# A nanobody against a bacterial antibiotic biosynthesis monooxygenase

This site on a bacterial antibiotic biosynthesis monooxygenase posed a mixed chemical problem. Its helices and loops set acidic side chains beside hydrophobic ones and exposed backbone, so a binder had to cover greasy patches without stranding polar groups. The binder was a 124-residue nanobody that approached mainly through its CDR3 loop. All structures and binding changes here were computational predictions, and none was measured.

Target sequence: MIERQWKGTAHLSEADRYVAHLLEETFPQLKKIPGFSKATILRRETPAGVEFQVVTVWESLEAVKKFAGEGYDEAVVPEVVREMMVDYDETVVHYEIVREVHHA

Starting nanobody: QVQLQESGGGLVQAGGSLKLSCTASGLNSNFNYLGWFRQIARKKREFVASISWDGSETNYLDSVKGRFIISRDDAKNTLYLQMNSLKPEDTAVYYCAALKGNLDPLRPTFYNYWGQGTQVTVSS

Folding the sequences together gives this model.
């Protein structure tokens, strides 16, 4: 399992709009890609705006490539999303998930 | 840095033709689609046509299918839209755009880079 992490800071006035874009547009498309597992939206307020960390989980790096291509370390950031952001990562980080522990 | 520049717009009589060009810099095979969109004032950008990077997939808005032809010249880094049998309802600002990632190419909200637009006016 691969965890893909991207970070961006939204203008305060755009934070709700960004969450809506992810839930209503982006994530429905990711669900159609074989090997997509789940997504998590994390946020915190900062002096610069609302910082988001968008976390997606994939069955393999090959599954990530079905979304992002061979340049998978480059962020996939639509122009409409860039307009919502004060700042954002142009690259993404991938981790191997070694263990997950759940409370039953 | 990706930059897109449209040209070839203008005024044309109904039934006429125009060929739009989009000169691109900074594009590579990490872009899955190139597309044309159009916008009438105070309305959302409307999908017109898209082509996959390797040219194997094309998509068209139903109302332009058979009249418009999207193509790409890899050697010139240029995207084209041949518009035939133009109608007054085709009047709009036309934008070229590039999509990075395997997302729905019909949705303008997924496109990463956009040109400045070129005006097409079709008189009756």
């Amino acid at each position: 399992m691969i965890e893909r992490q991207w970070k961006g800071t939204a203008h305060l006035s755009e934070a709700d709009r960004y969450v809506a874009h992810l839930l209503e547009e982006t994530f429905p498309q990711l669900k159609k890609i074989p090997g997509f597992s789940k997504a998590t939206i994390l946020r915190r307020e900062t002096p610069a705006g609302v910082e988001f960390q968008v976390v997606t989980v994939w069955e393999s790096l090959e599954a990530v490539k079905k979304f992002a291509g061979e340049g998978y370390d480059e962020a996939v950031v639509p122009e409409v999303v860039r307009e919502m952001m004060v700042d954002y990562d142009e690259t993404v980080v991938h981790y191997e998930i070694v263990r997950e522990v759940h409370h039953a | 840095q990706v930059q897109l520049q449209e040209s070839g717009g203008g005024l044309v009589q109904a039934g006429g033709s125009l060929k739009l060009s989009c000169t691109a810099s900074g594009l590579n095979s990490n872009f899955n689609y190139l597309g044309w969109f159009r916008q009438i004032a105070r309305k959302k950008r409307e999908f017109v046509a898209s082509i996959s990077w390797d040219g194997s997939e094309t998509n068209y808005l139903d109302s332009v299918k058979g009249r418009f032809i999207i193509s790409r010249d890899d050697a010139k880094n240029t995207l084209y839209l041949q518009m035939n049998s133009l109608k007054p309802e085709d009047t709009a600002v036309y934008y070229c755009a590039a999509l990075k990632g395997n997302l729905d190419p019909l949705r303008p909200t997924f496109y990463n880079y956009w040109g400045q637009g070129t005006q097409v006016t079709v008189s009756s």

Numbering runs sequentially along each chain and follows no antibody scheme. Mutations were always in the nanobody. Each variant was made from, and compared with, the reference: the best design up to that point, initially the starting nanobody.

## Backbone contacts and edges of CDR3

The first variant had isoleucine in place of Tyr113, whose ring lay against the target's Arg82. It ranked about level with the reference and was not kept. Ile113 made no lasting contact, which suggested that the ring's contact contributed little.

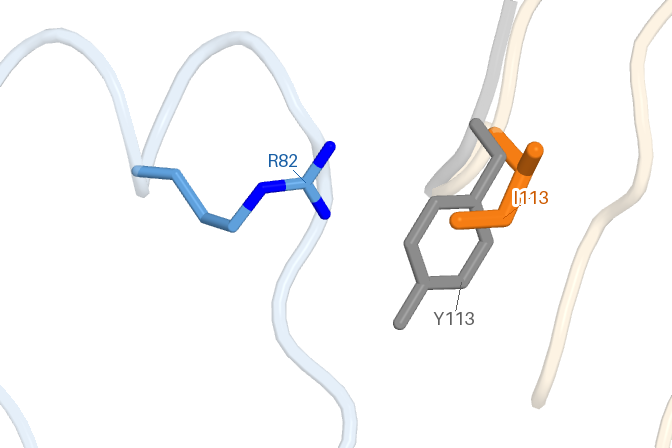
Isoleucine in place of Tyr113 near Arg82, with the old side chain gray, the new one orange and the target's residues blue. Dashes in these pictures mark polar contacts in a single prediction; the text counts only contacts that most of the models share.

Glycine then replaced both Asp104, whose backbone hydrogen-bonded to the target's Gln29, and Asn112, which bonded to the target's Val77 backbone and Arg82. This variant ranked worse, and its position on the target was uncertain. Two glycines may have left the loop too flexible, though neither could be blamed individually.

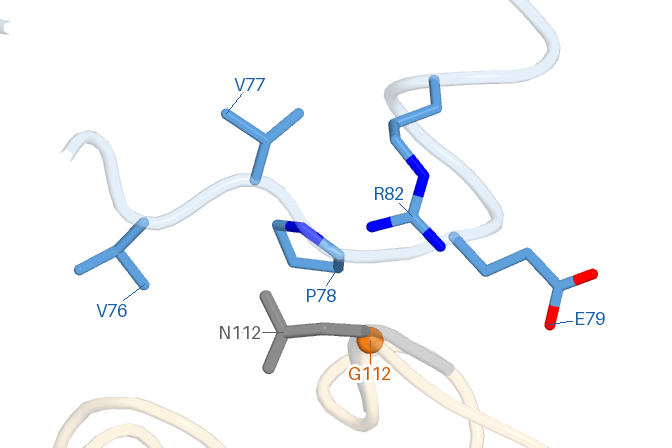
Glycine in place of Asn112, with the target's Val76 to Glu79 and Arg82.

Lysine in place of Asp104 reversed the charge at the residue bonded to the target's Gln29. The variant ranked far worse, with no reliable binding geometry. Lysine could in principle make the same backbone bond, so the aspartate side chain probably mattered, perhaps by shaping the loop or complementing the target's nearby Lys32.

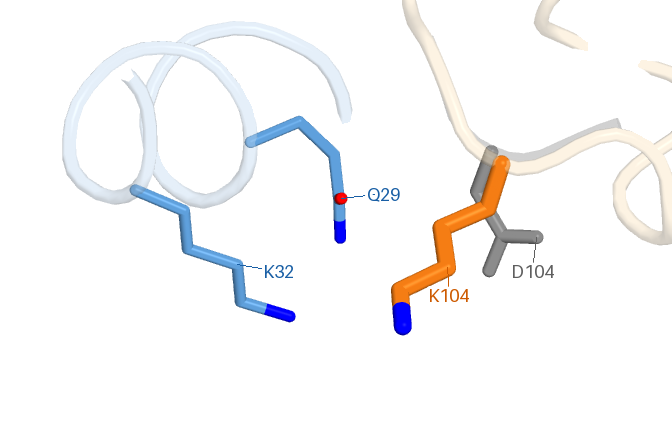
Lysine in place of Asp104, with the target's Gln29 and Lys32.

The next variant combined glycine in place of Asn102 with lysine in place of Phe110. Asn102 had hydrogen-bonded to the target's backbone at Lys66 and Phe67 and touched Phe67, while Phe110 covered the target's Glu25, Thr26 and Gln29. The pair ranked far worse and could not be placed with confidence. Losing the asparagine or putting a charge where the ring had been could each explain this.

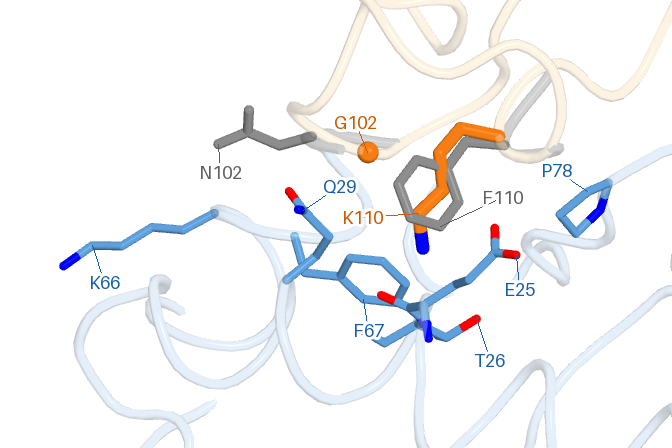
Lysine in place of Phe110 and glycine in place of Asn102, laid onto the earlier pose, with the target's Glu25, Thr26, Gln29, Lys66 and Phe67.

## The Glu25 helix and the Glu74 loop

Leucine in place of Phe110, the ring against the target's Glu25, Thr26 and Gln29, ranked better and became the reference. Leu110 kept Glu25 and Gln29 but gave up Thr26, and the nanobody's Lys100 gained contact with the target's Val76. The smaller hydrophobic group may have let the loop settle more closely.

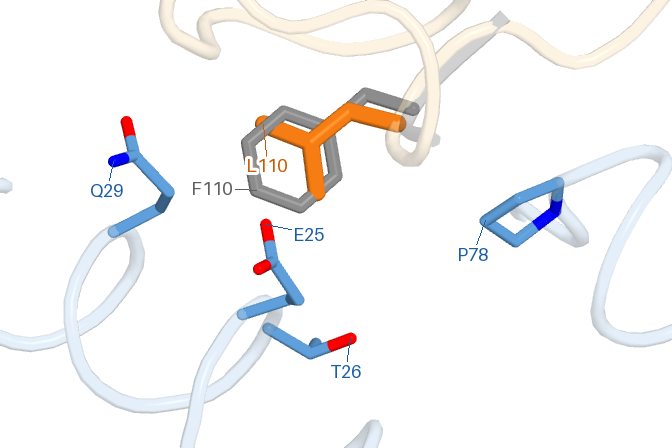
Leucine in place of Phe110, with the target's Glu25, Thr26, Gln29 and Pro78.

Arginine was tried in place of Lys100, which formed a salt bridge with the target's Glu74, bonded to its Ala75 backbone and touched its Val76. The variant ranked better and was carried forward. Arg100 lost the Ala75 bond but kept the salt bridge and lay against both Glu74 and Val76. Its broad, flat guanidinium group probably suited a spot offering both charge and surface to cover.

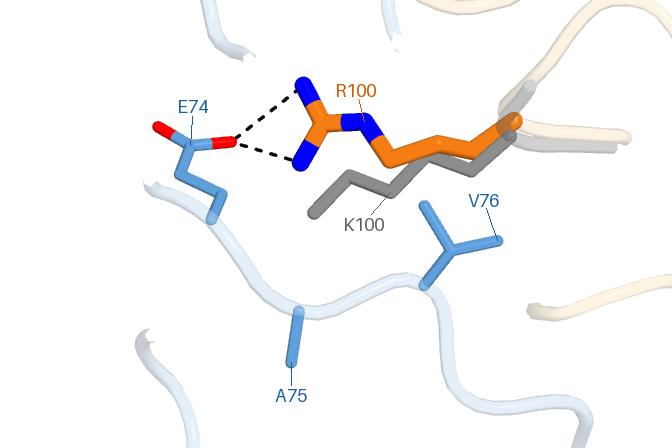
Arginine in place of Lys100, with the target's Glu74, Ala75 and Val76.

Phenylalanine went back in place of Leu110, which rested on the target's Glu25 and Gln29. This ranked worse, although the ring regained Thr26 and the nanobody's Asn102 gained contact with the target's Phe67. Leucine had now been preferred in two backgrounds, suggesting that fit mattered more than the extent of contact.

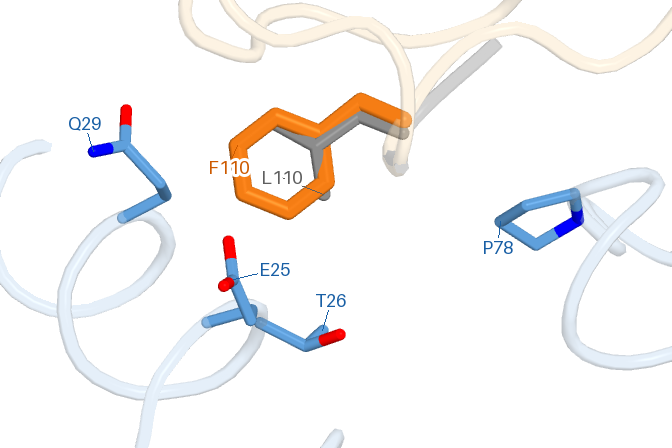
Phenylalanine in place of Leu110, with the target's Glu25, Thr26, Gln29 and Pro78.

Another variant put histidine in place of CDR1's Asn30, then hydrogen-bonded to the target's Glu70 and Gly71 backbone, and aspartate in place of Tyr113, which leaned on the target's Arg82. Together they ranked worse. His30 touched the same residues without the hydrogen bonds, and Asp113 only grazed Arg82, forming no salt bridge. Since Tyr113 had been replaceable earlier, the lost bonds were a plausible cause, but aspartate might have carried its own cost.

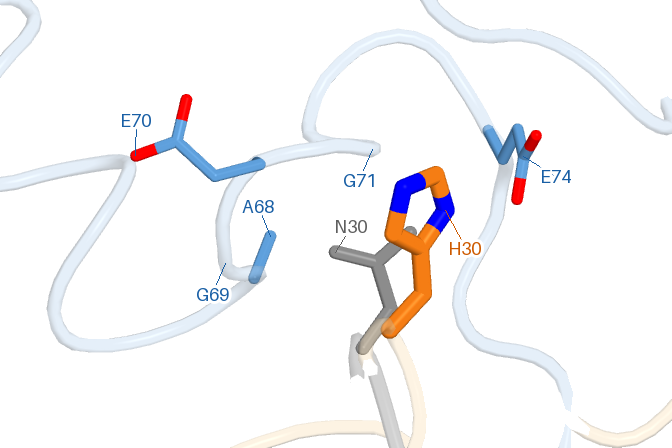
Histidine in place of Asn30, with the target's Ala68 to Gly71 and Glu74.

Isoleucine in place of Arg100 changed the residue that paired with the target's Glu74 and touched its Val76. It ranked worse. Ile100 retained only the Val76 contact, so hydrophobic contact apparently could not make up for the salt bridge.

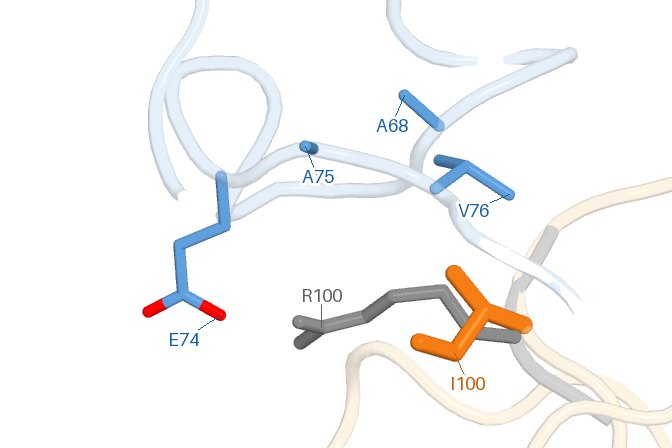
Isoleucine in place of Arg100, with the target's Ala68, Glu74, Ala75 and Val76.

Histidine in place of Thr109, which touched and hydrogen-bonded to the target's Glu25, came with phenylalanine in place of Leu110, the neighbour of the target's Glu25 and Gln29. The combination ranked far worse. His109 merely brushed the target's His21, Glu25, Pro78 and Val80, Phe110 made its earlier contacts, and the nanobody's Arg100 lost Val76. Phenylalanine alone had cost less, so histidine likely added to the penalty, perhaps because adjacent rings crowded the helix.

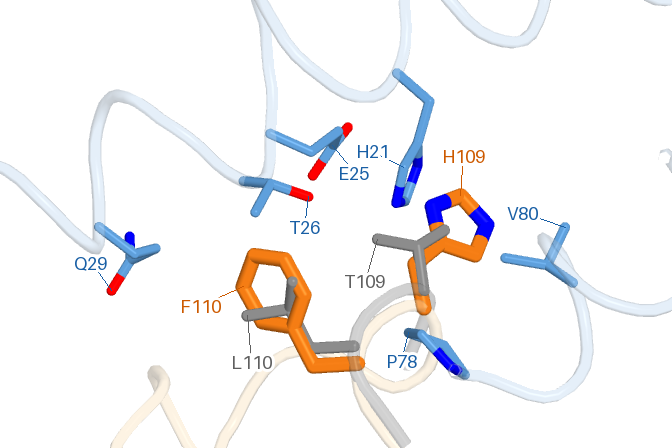
Histidine in place of Thr109 and phenylalanine in place of Leu110, with the target's His21, Glu25, Thr26, Gln29, Pro78 and Val80.

Lysine in place of Arg100, the partner of the target's Glu74 and Val76, was paired with isoleucine in place of Leu110, which met the target's Glu25 and Gln29. This variant ranked far worse. Lys100 held the salt bridge but missed Val76, while Ile110 left the helix and only skimmed the target's Pro78. Lysine had already ranked below arginine, and isoleucine's branch near the backbone may also have fitted poorly.

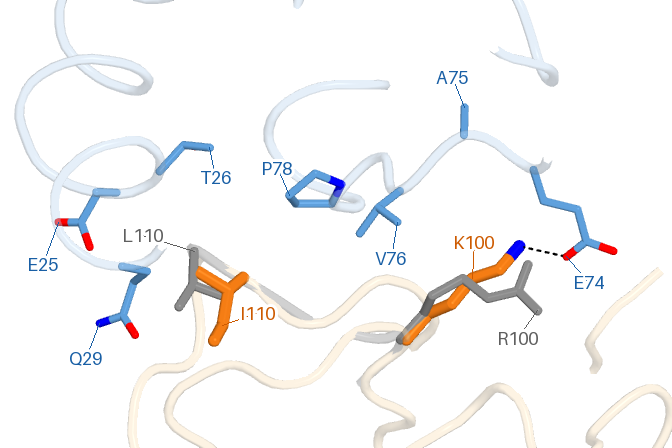
Lysine in place of Arg100 and isoleucine in place of Leu110, with the target's Glu25, Gln29, Glu74, Val76 and Pro78.

## The surface around Phe67, Val76 and Glu79

Leucine was put in place of Tyr111, whose backbone hydrogen-bonded to that of the target's Glu79. The result ranked far worse, and no dependable pose emerged. That contact alone did not explain the loss; the ring may have supported the shape of CDR3.

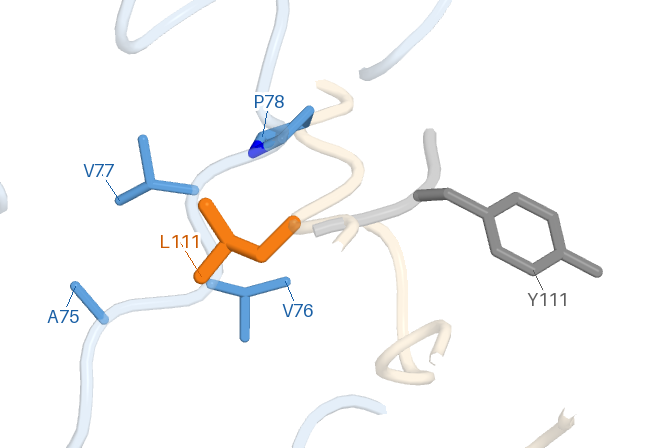
Leucine in place of Tyr111, laid onto the earlier pose, with the target's Ala75 to Pro78.

The following variant had tyrosine in place of Leu103, which touched the target's Gln29 and Phe67, and serine in place of Asn112, which bonded to the target's Val77 backbone and Arg82. It ranked far better, and both mutations entered the reference. Tyr103 extended the contacts to the target's Val76, while Ser112 kept only its backbone bond to Arg82. The nanobody's Arg100 also gained a bond to the target's Ala68 backbone, and Asn102 touched Phe67. Fuller hydrophobic coverage or an easier fit for serine could have helped, but their shares were unknown.

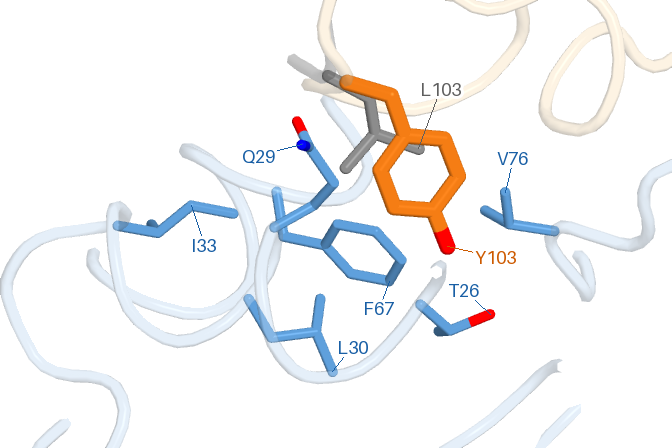
Tyrosine in place of Leu103, with the target's Thr26, Gln29, Leu30, Ile33, Phe67 and Val76.

Leucine in place of Tyr111, still paired through its backbone with the target's Glu79, was tried on this new reference. Again it ranked far worse, with an unresolved placement. The repeat strengthened the inference that the tyrosine side chain had a structural role.

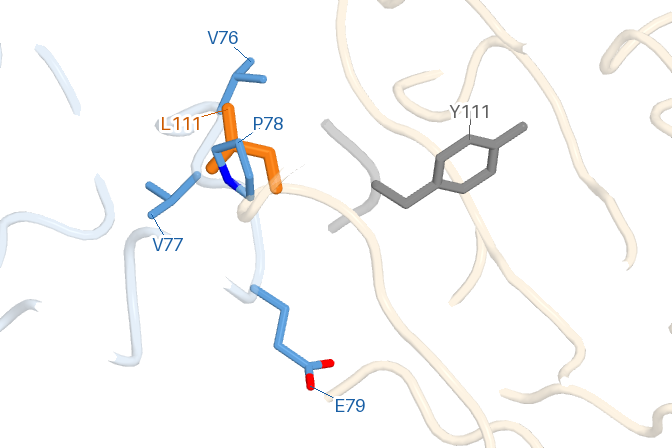
Leucine in place of Tyr111, laid onto the earlier pose, with the target's Val76 to Glu79.

Phenylalanine in place of Tyr103 removed the hydroxyl from the ring lying on the target's Gln29, Phe67 and Val76. The ranking was essentially unchanged, and tyrosine stayed. Phe103 kept those contacts and added Thr26, so the hydroxyl appeared dispensable.

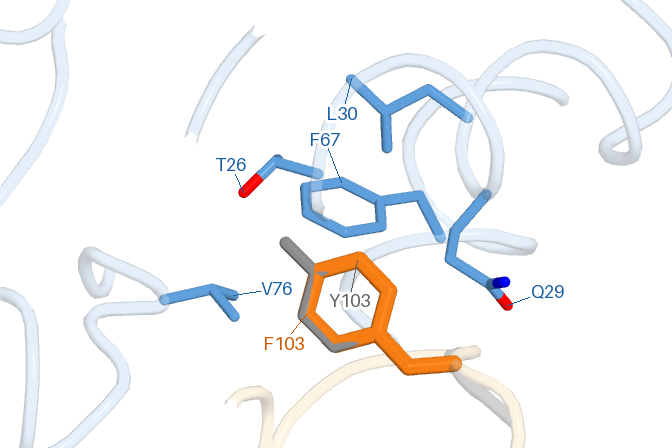
Phenylalanine in place of Tyr103, with the target's Thr26, Gln29, Leu30, Phe67 and Val76.

Isoleucine in place of Tyr103, on that same patch, was combined with valine in place of Thr109, which hydrogen-bonded to the target's Glu25. The variant ranked about the same and was not adopted. Ile103 kept Gln29 and Phe67 but lost Val76, and Val109 traded the hydrogen bond for contact with the target's His21 and Glu25. Either the ring and the bond were both inessential, or one mutation offset the other.

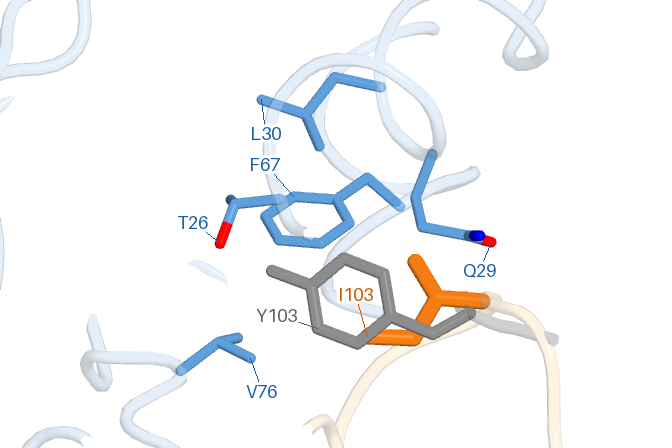
Isoleucine in place of Tyr103, with the target's Thr26, Gln29, Leu30, Phe67 and Val76.

## What the target wants from a binder

The best design carried Arg100, Tyr103, Leu110 and Ser112. It ranked far better than the starting nanobody, with a confidently predicted interface.

Final nanobody: QVQLQESGGGLVQAGGSLKLSCTASGLNSNFNYLGWFRQIARKKREFVASISWDGSETNYLDSVKGRFIISRDDAKNTLYLQMNSLKPEDTAVYYCAALRGNYDPLRPTLYSYWGQGTQVTVSS

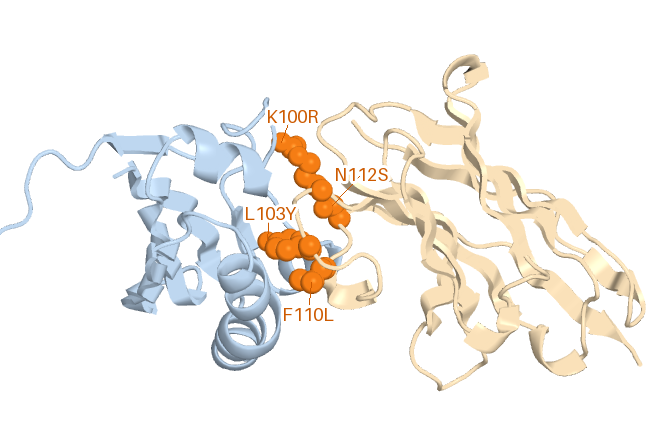
The final complex, with the target pale blue, the nanobody pale orange and the side chains that differ from the start as orange spheres.

The predictions favored arginine at nanobody position 100, bridging to the target's Glu74 and covering Val76, and leucine at 110 against the target's Glu25 and Gln29. Position 103 suited a large hydrophobic group over the target's Phe67, with tyrosine and phenylalanine equivalent; tyrosine's gain came together with serine at 112. Position 109 appeared to prefer a small side chain, whereas 113 tolerated losing its ring.

The modelled interface also favored keeping Asp104 and Tyr111 and, on less direct evidence, Asn30 and Asn102, all of which made hydrogen bonds involving backbone. The nanobody's Arg107 and Trp114 met the target's Glu25 and Glu79, respectively, but were never varied.

The predictions argued against an uncharged side chain such as isoleucine at 100, lysine at 104, phenylalanine at 110 and leucine at 111. Glycines in CDR3, histidine at 109, and lysine or isoleucine at 110 also looked unfavorable, though they were tested only in combinations.